# Fitting a nanobody to a DUF86 protein

The target is a bacterial DUF86 domain-containing protein. Its site is a helical surface formed by two stretches of chain, where leucine and valine side chains lie among charged and polar ones.

Target sequence: MLDKERIQERLKTILRERSLLTDFVGISFEEFNNDKNIHEYYGTLHHLQIALQAVLDISQHITSQLLLGRYKKNREVFPLLAKKKIITKEISNKMEKAIGARNIFVHQYEDVDPKEIYNIIQNNLSDFDEFVSQIDKFLQRSS

Starting nanobody: QVQLQESGGGLVQPGGSLRLSCAASGTSSIFLEMGWYRQAPGKERELVASIILQRDINYAESVEGRFTISRDNVKNTLYLQMNSLKPEDTAMYYCRDEVTKSWGQGTQVTVSS

Backbone model:
């Protein structure tokens, strides 16, 4: 049985963390990567990590409770959701890529390329918005 | 870039009612987390009501019980129903997309005898 309240709380976590990254949209890479802003930079990594973990937690919960299939790597959960039309294939592909990048955040913190983080912030924040929208619509039709 | 447009403001007498609307132009109107704010002359802009995922609704204490925030899922329009209006509700009212931090241009509400 889906824990809809748990999923909804994690959706709000994604929105909160993603909205905090909005403050970094439109700044130059030179400003983003400036050593004077190092605490803010690590803050953006933290916000991305929390948002991506919530994406993963929601996806794993749905996959487990609805018996959508087996997977070995965490990112493989997204194609299972897409196969059942819970999310689109487009969002599935984007989240697979994002979760792969998250593993570097956790294990090789100092090896994270600031340019990659900058690009995610400038170009990919709406992927979180679309994931949240698609999961929320799924929850509404599962009522 | 999301462009938000408020409408429905006007002049009303104390005790009257107004319904404000907020619509997005363009194709990016998801409205996952939205707020209504107001700014009276000489004061700071303040949150009046917020809605997250159409479930979590919060009101400023000064308007609770009198104002109702809602969304029409078919029209993708955010509303603020304002009842029992008081002179202290006089302000420019703005909608805001809390995710993208985009503001509307505002609509004036004036409550006067």
């Amino acid at each position: 049985m889906l824990d809809k309240e748990r999923i909804q709380e994690r959706l709000k976590t994604i929105l909160r963390e993603r909205s905090l990254l909005t403050d970094f949209v439109g700044i130059s890479f030179e400003e983003f990567n400036n050593d004077k802003n190092i605490h803010e930079y690590y803050g953006t990594l933290h916000h991305l990590q929390i948002a991506l973990q919530a994406v993963l937690d929601i996806s794993q919960h749905i996959t487990s409770q609805l018996l959508l299939g087996r997977y070995k790597k965490n990112r493989e959960v997204f194609p299972l959701l897409a196969k059942k039309k819970i999310i689109t294939k487009e969002i599935s592909n984007k989240m697979e890529k994002a979760i792969g990048a998250r593993n570097i955040f956790v294990h090789q913190y100092e090896d994270v390329d600031p340019k990659e983080i900058y690009n995610i912030i400038q170009n990919n924040l709406s992927d979180f918005d679309e994931f949240v929208s698609q999961i929320d619509k799924f929850l509404q039709r599962s009522s | 870039q999301v462009q938000l447009q408020e409408s429905g403001g006007g002049l009303v007498q104390p005790g009257g009612s107004l319904r404000l609307s907020c619509a997005a132009s363009g194709t990016s109107s998801i409205f996952l987390e939205m707020g209504w704010y107001r700014q009276a002359p000489g004061k700071e802009r303040e949150l009046v009501a917020s809605i997250i995922l159409q479930r979590d609704i919060n009101y400023a204490e000064s308007v609770e019980g009198r104002f109702t925030i809602s969304r029409d899922n078919v029209k993708n329009t955010l509303y603020l129903q304002m009842n029992s209006l008081k002179p202290e509700d006089t302000a420019m009212y703005y909608c805001r997309d809390e995710v993208t931090k985009s503001w509307g241009q505002g609509t004036q509400v004036t409550v006067s005898s």

Both chains are numbered sequentially, without an antibody numbering scheme. All structures and changes in binding described here come from prediction rather than experiment. Each design is compared with the baseline, the best design up to that point.

## V99Y and K101L

In the binder's CDR3, V99 rests against target R18 and makes a backbone hydrogen bond to T22, while K101 contacts T22 and forms a salt bridge with D23. The design scores far below the baseline. It has no reliable pose, perhaps because tyrosine crowds the helix or because leucine cannot pair with D23.

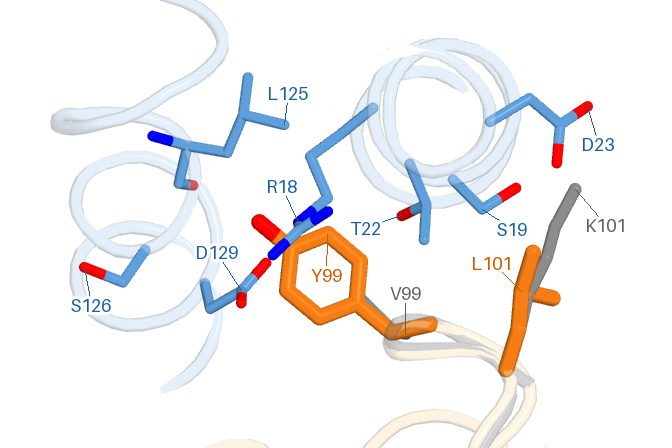
V99Y and K101L overlaid on the baseline pose near target R18, T22 and D23, with old side chains gray, new ones orange and target residues blue. Throughout, dashed lines are the polar contacts of just the one model drawn; the discussion ignores those that don't recur across predictions.

## L32N and L53Y

Binder L32, in CDR1, lies against target L15, D129, V132 and S133; L53, in CDR2, meets L11, L15 and D136. The pair is predicted to be severely damaging. No dependable placement emerges. Asparagine's polarity or tyrosine's bulk could each disturb the hydrophobic contact around L15.

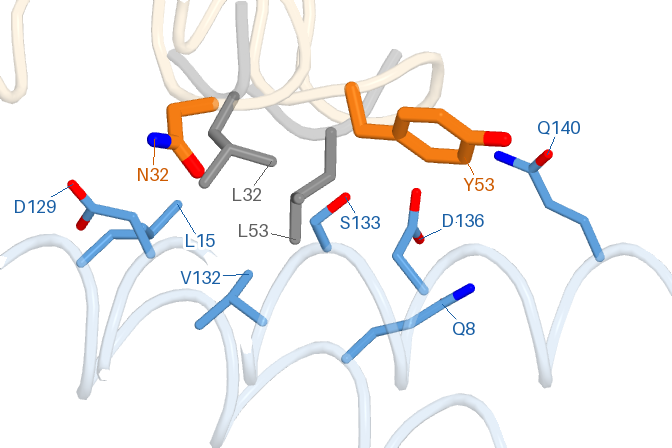
L32N and L53Y overlaid on the baseline pose near target L15, V132 and D136.

## L32R and K101F

These substitutions replace the leucine beside target L15 and V132 and the lysine paired with D23. The design ranks much lower, and its pose is uncertain. Putting charge on a nonpolar patch and removing it from a salt bridge are both plausible costs.

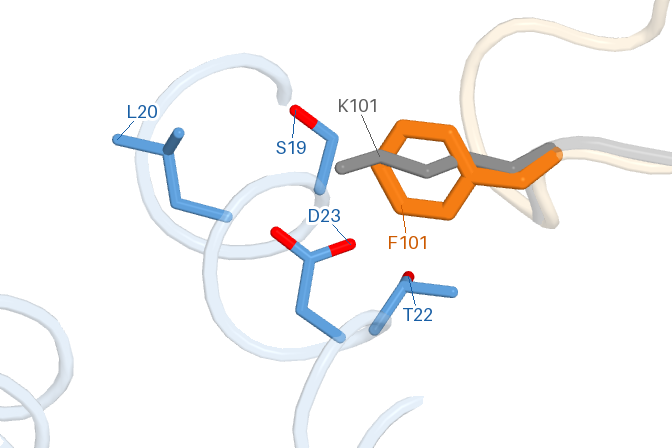
K101F overlaid on the baseline pose near target T22 and D23.

## D56E and T100L

Binder D56, in CDR2, forms a salt bridge with target K12, while T100 only grazes R18 and T22. The substitutions are predicted to be tolerated, with no clear gain, so the baseline stays. E56 keeps the salt bridge and L100 remains peripheral, now also brushing D129. Either acid appears able to reach K12.

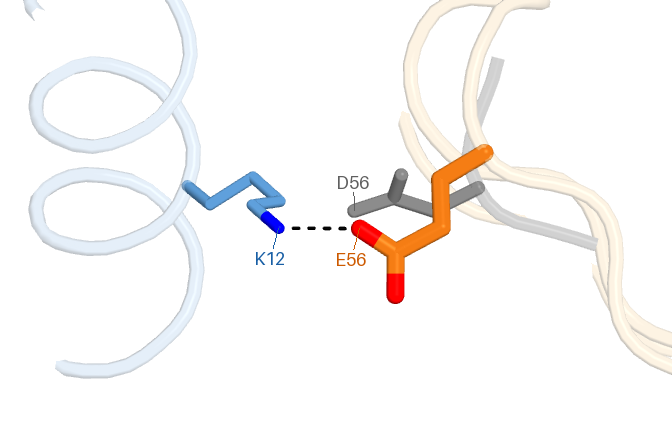
D56E beside target K12.

## L32G and R55K

Glycine removes the side chain that meets target L15, D129, V132 and S133, and lysine replaces an arginine lying against Q8. This design scores below the baseline. G32 just brushes L15, and K55 has no lasting contact. Binder F31 now reaches S133 and K137, and Q54 hydrogen-bonds to D136, apparently without making up the loss.

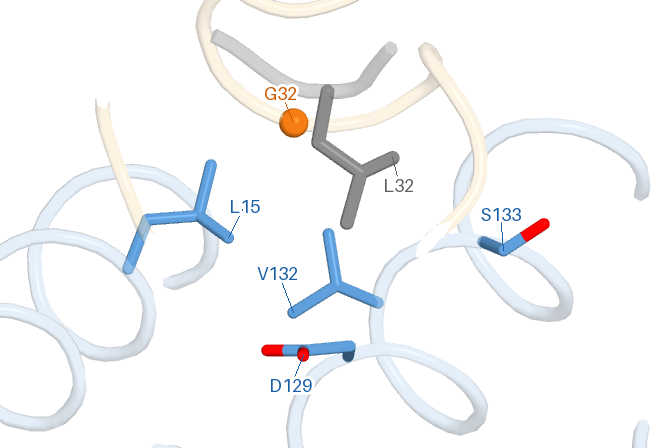
L32G near target L15, D129, V132 and S133.

## L32F and I52T

Binder L32, beside target L15 and V132, becomes aromatic, while I52, which leans on K12, becomes smaller and polar. A steep fall in rank follows. The complex cannot be modelled reliably. The ring may fit poorly, or threonine may cover less of the lysine's hydrocarbon stem.

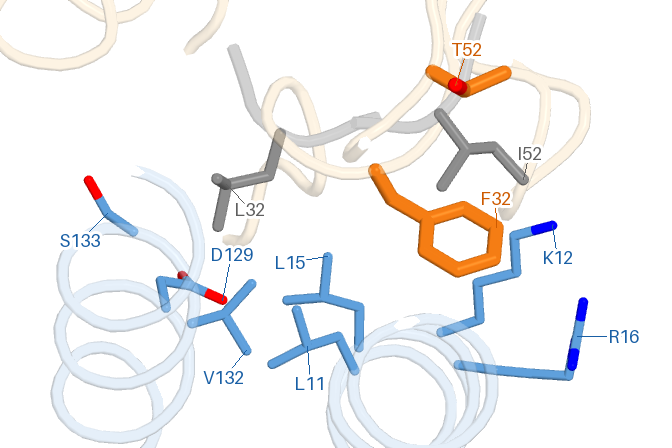
L32F and I52T near target K12, L15 and V132.

## L32Q and K101Y

An amide replaces the leucine facing target L15 and V132, and a phenol replaces the partner of D23. The design scores far lower, with no trustworthy pose. Glutamine probably suits the nonpolar patch poorly, and tyrosine lacks the charge for a salt bridge.

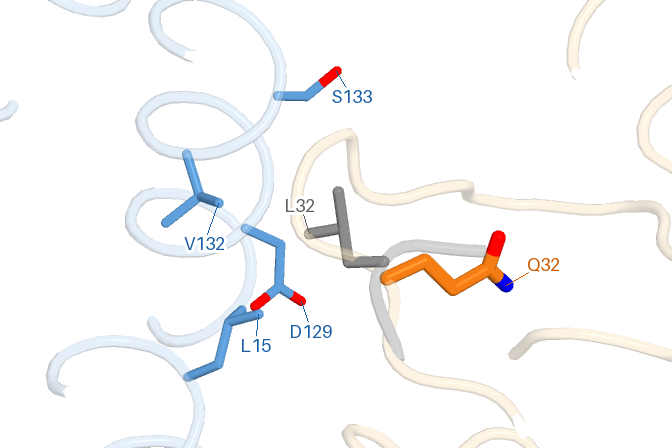
L32Q overlaid on the baseline pose near target L15, D129, V132 and S133.

## S29A and I30G

In CDR1, S29 has no persistent target contact and I30 rests on D129. The pair is predicted to be advantageous and becomes the baseline. G30 gives up its contact, but A29 settles against D129 and E130, with backbone hydrogen bonds to E130 and S133. Glycine's flexibility may let the loop approach the helix, though the two effects cannot be separated.

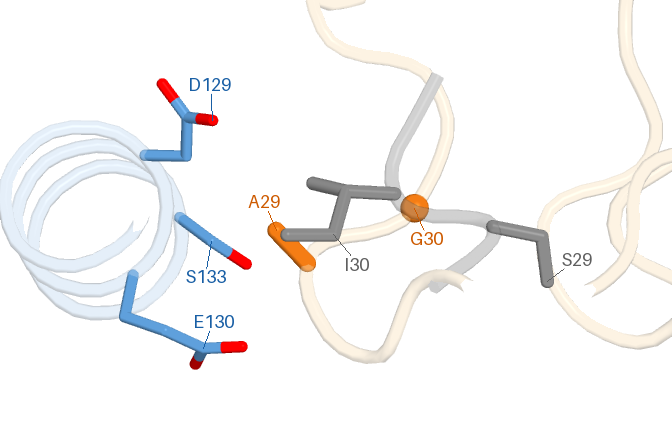
S29A and I30G near target D129, E130 and S133, with the old binder overlaid on the new pose.

## E33W and Q54A

Binder E33 skims target L15, and Q54 skims Q140. The design ranks higher, and both substitutions are carried forward. W33 spreads across L15, R16 and S19, whereas A54 makes no regular contact. The indole is the likelier contributor, since it can cover leucine and stack against arginine, but it is not tested alone.

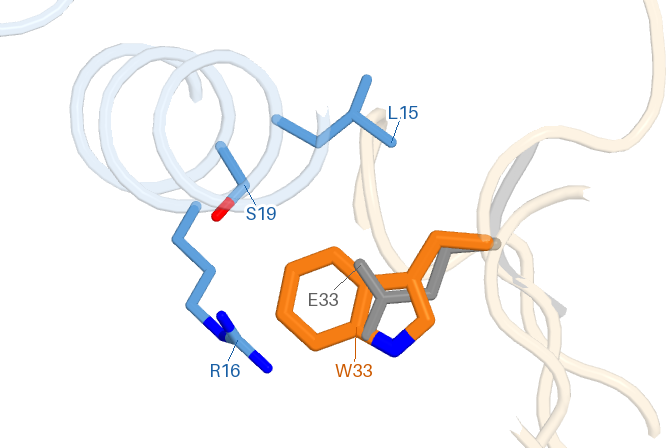
E33W near target L15, R16 and S19.

## L32V and T100M

Valine shortens the leucine spanning target L15, D129, V132 and S133, and methionine replaces a threonine on the fringe of R18 and T22. The predicted damage is large. V32 retains only L15, M100 stays marginal, and binder K101 adds close contact with D23. Lost reach to the second helix is a likely cost, though it does not explain why this design falls further than the one containing G32.

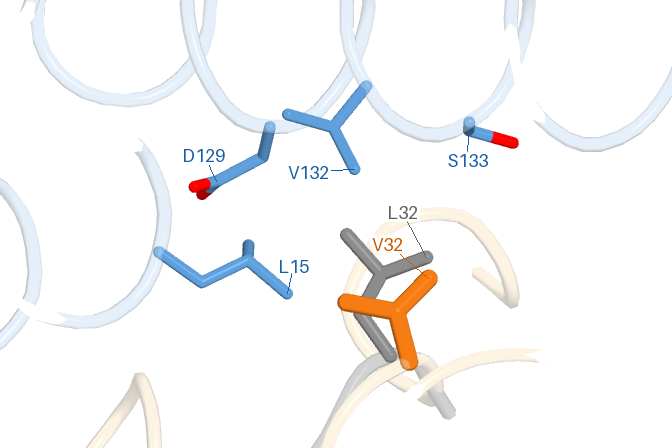
L32V near target L15, D129, V132 and S133.

## A29S and W33N

In the current baseline, A29 touches target D129 and hydrogen-bonds to S133 through its backbone; W33 covers L15, R16 and S19. This variant ranks lower. S29 merely grazes D129 and N33 has no stable contact, so either loss could be responsible.

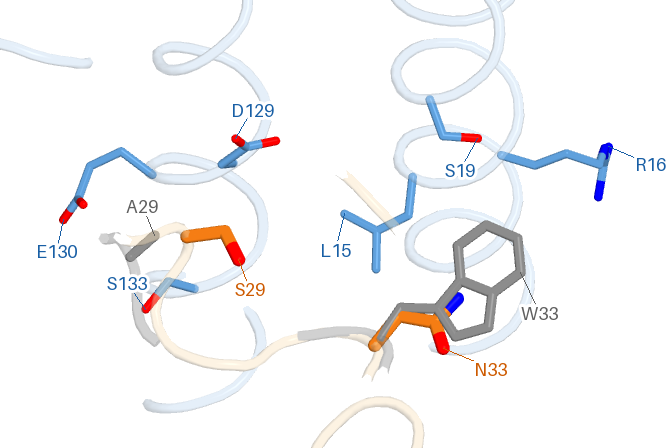
A29S and W33N near target L15, R16, D129 and S133.

## N58D and V99T

Binder N58 makes no sustained target contact, while V99 meets R18 and hydrogen-bonds to T22. The design scores below the baseline. D58 also stays clear of the target. T99 trades close contact with R18 for contact with L15 and makes backbone hydrogen bonds to R18 and T22. These contacts do not readily explain the decline.

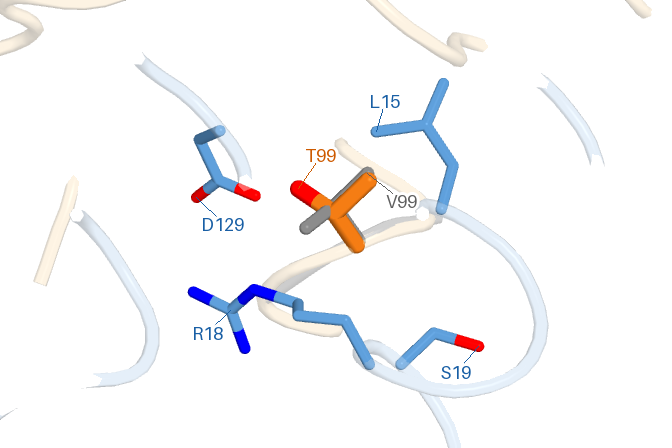
V99T near target L15, R18 and S19.

## A29V and W33N

Valine enlarges the alanine beside target D129 and S133, and asparagine replaces the tryptophan over L15, R16 and S19. The combination is predicted to be damaging. V29 touches D129 and E130 but lacks the hydrogen bond to S133, N33 is disengaged, and binder D56 loses its close fit against K12. Both designs containing W33N rank lower, which suggests that the ring matters, although both also alter position 29.

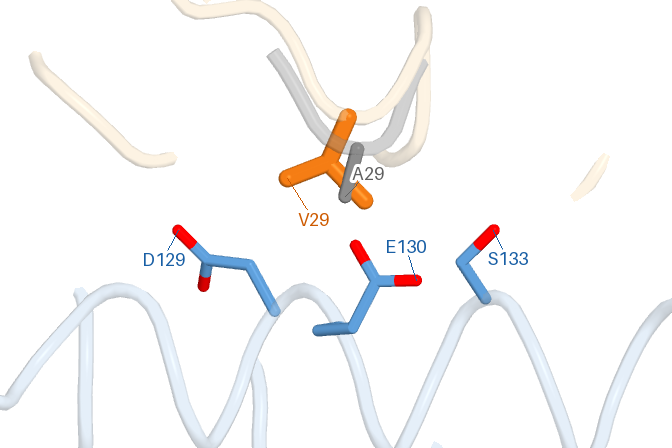
A29V near target D129, E130 and S133.

## W33D and L53K

Charges replace two hydrophobic binder residues: W33, over target L15, R16 and S19, and L53, against L11, L15 and D136. The design ranks far lower and has no convincing pose. Any pairing with R16 or D136 seemingly cannot offset the loss of nonpolar cover around L15.

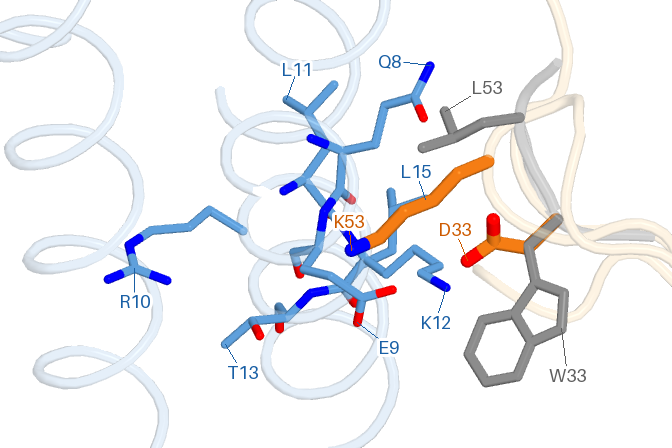
W33D and L53K overlaid on the baseline pose near target L11, K12 and L15.

## F31L and R55N

Neither binder F31 nor R55 holds a consistent target contact in the current baseline. The design scores above it and takes its place. L31 and N55 make no lasting contact either, but binder S28 and the backbone of A29 gain hydrogen bonds to target E130. The benefit may be indirect, through the way CDR1 sits, and cannot be assigned to either substitution.

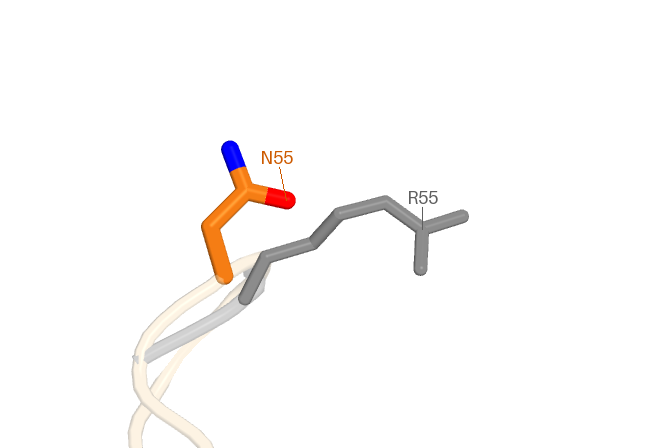
R55N, with no target residue close enough to be drawn.

## L32T and D56G

Threonine replaces the leucine meeting target L15, D129, V132 and S133, and glycine replaces the aspartate paired with K12. This design ranks lower. T32 keeps only L15, and G56 grazes K12 without a salt bridge. Binder I52 gains contact with L15 and L53 with K12, which apparently does not compensate.

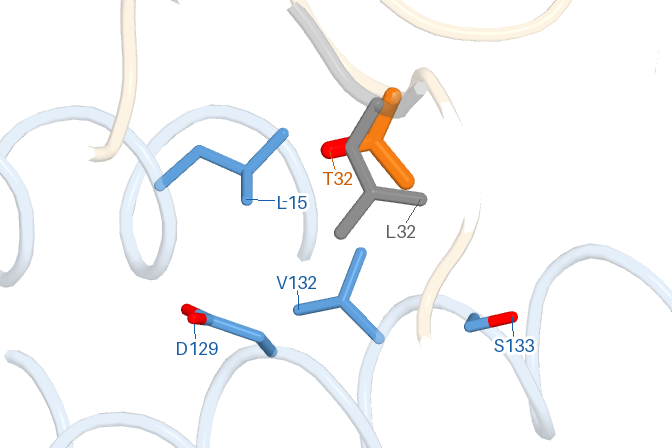
L32T near target L15, D129, V132 and S133.

## What the target asks of a binder

The best design carries S29A, I30G, F31L, E33W, Q54A and R55N. It ranks far above the starting nanobody, and its interface is predicted with confidence.

Final sequence: QVQLQESGGGLVQPGGSLRLSCAASGTSAGLLWMGWYRQAPGKERELVASIILANDINYAESVEGRFTISRDNVKNTLYLQMNSLKPEDTAMYYCRDEVTKSWGQGTQVTVSS

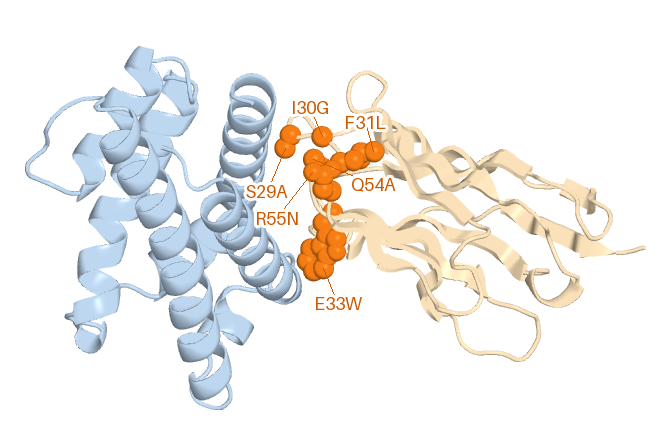
The final complex, with the target pale blue, the binder pale orange and side chains that differ from the start as orange spheres.

The predictions favor a hydrophobic center around target L15, covered by binder L32, W33 and L53. Leucine at 32 also reaches V132 on the second helix, and every design replacing it ranks lower, though always alongside another substitution. Position 33 appears to suit a broad aromatic ring over L15 and R16, and position 53 a leucine against L11.

Around this center, the models favor complementary charges: aspartate or glutamate at binder 56 for target K12, with I52 alongside, and lysine at 101 for D23. V99 supplies contact with R18 and a backbone hydrogen bond to T22. In CDR1, the small residues S28, A29 and G30 go with a loop that hydrogen-bonds to E130 and S133.

The predictions weigh against polar or charged side chains in the center, against shrinking or enlarging L32, and against removing either salt bridge. Because all substitutions come in pairs, these preferences remain inferences about individual positions.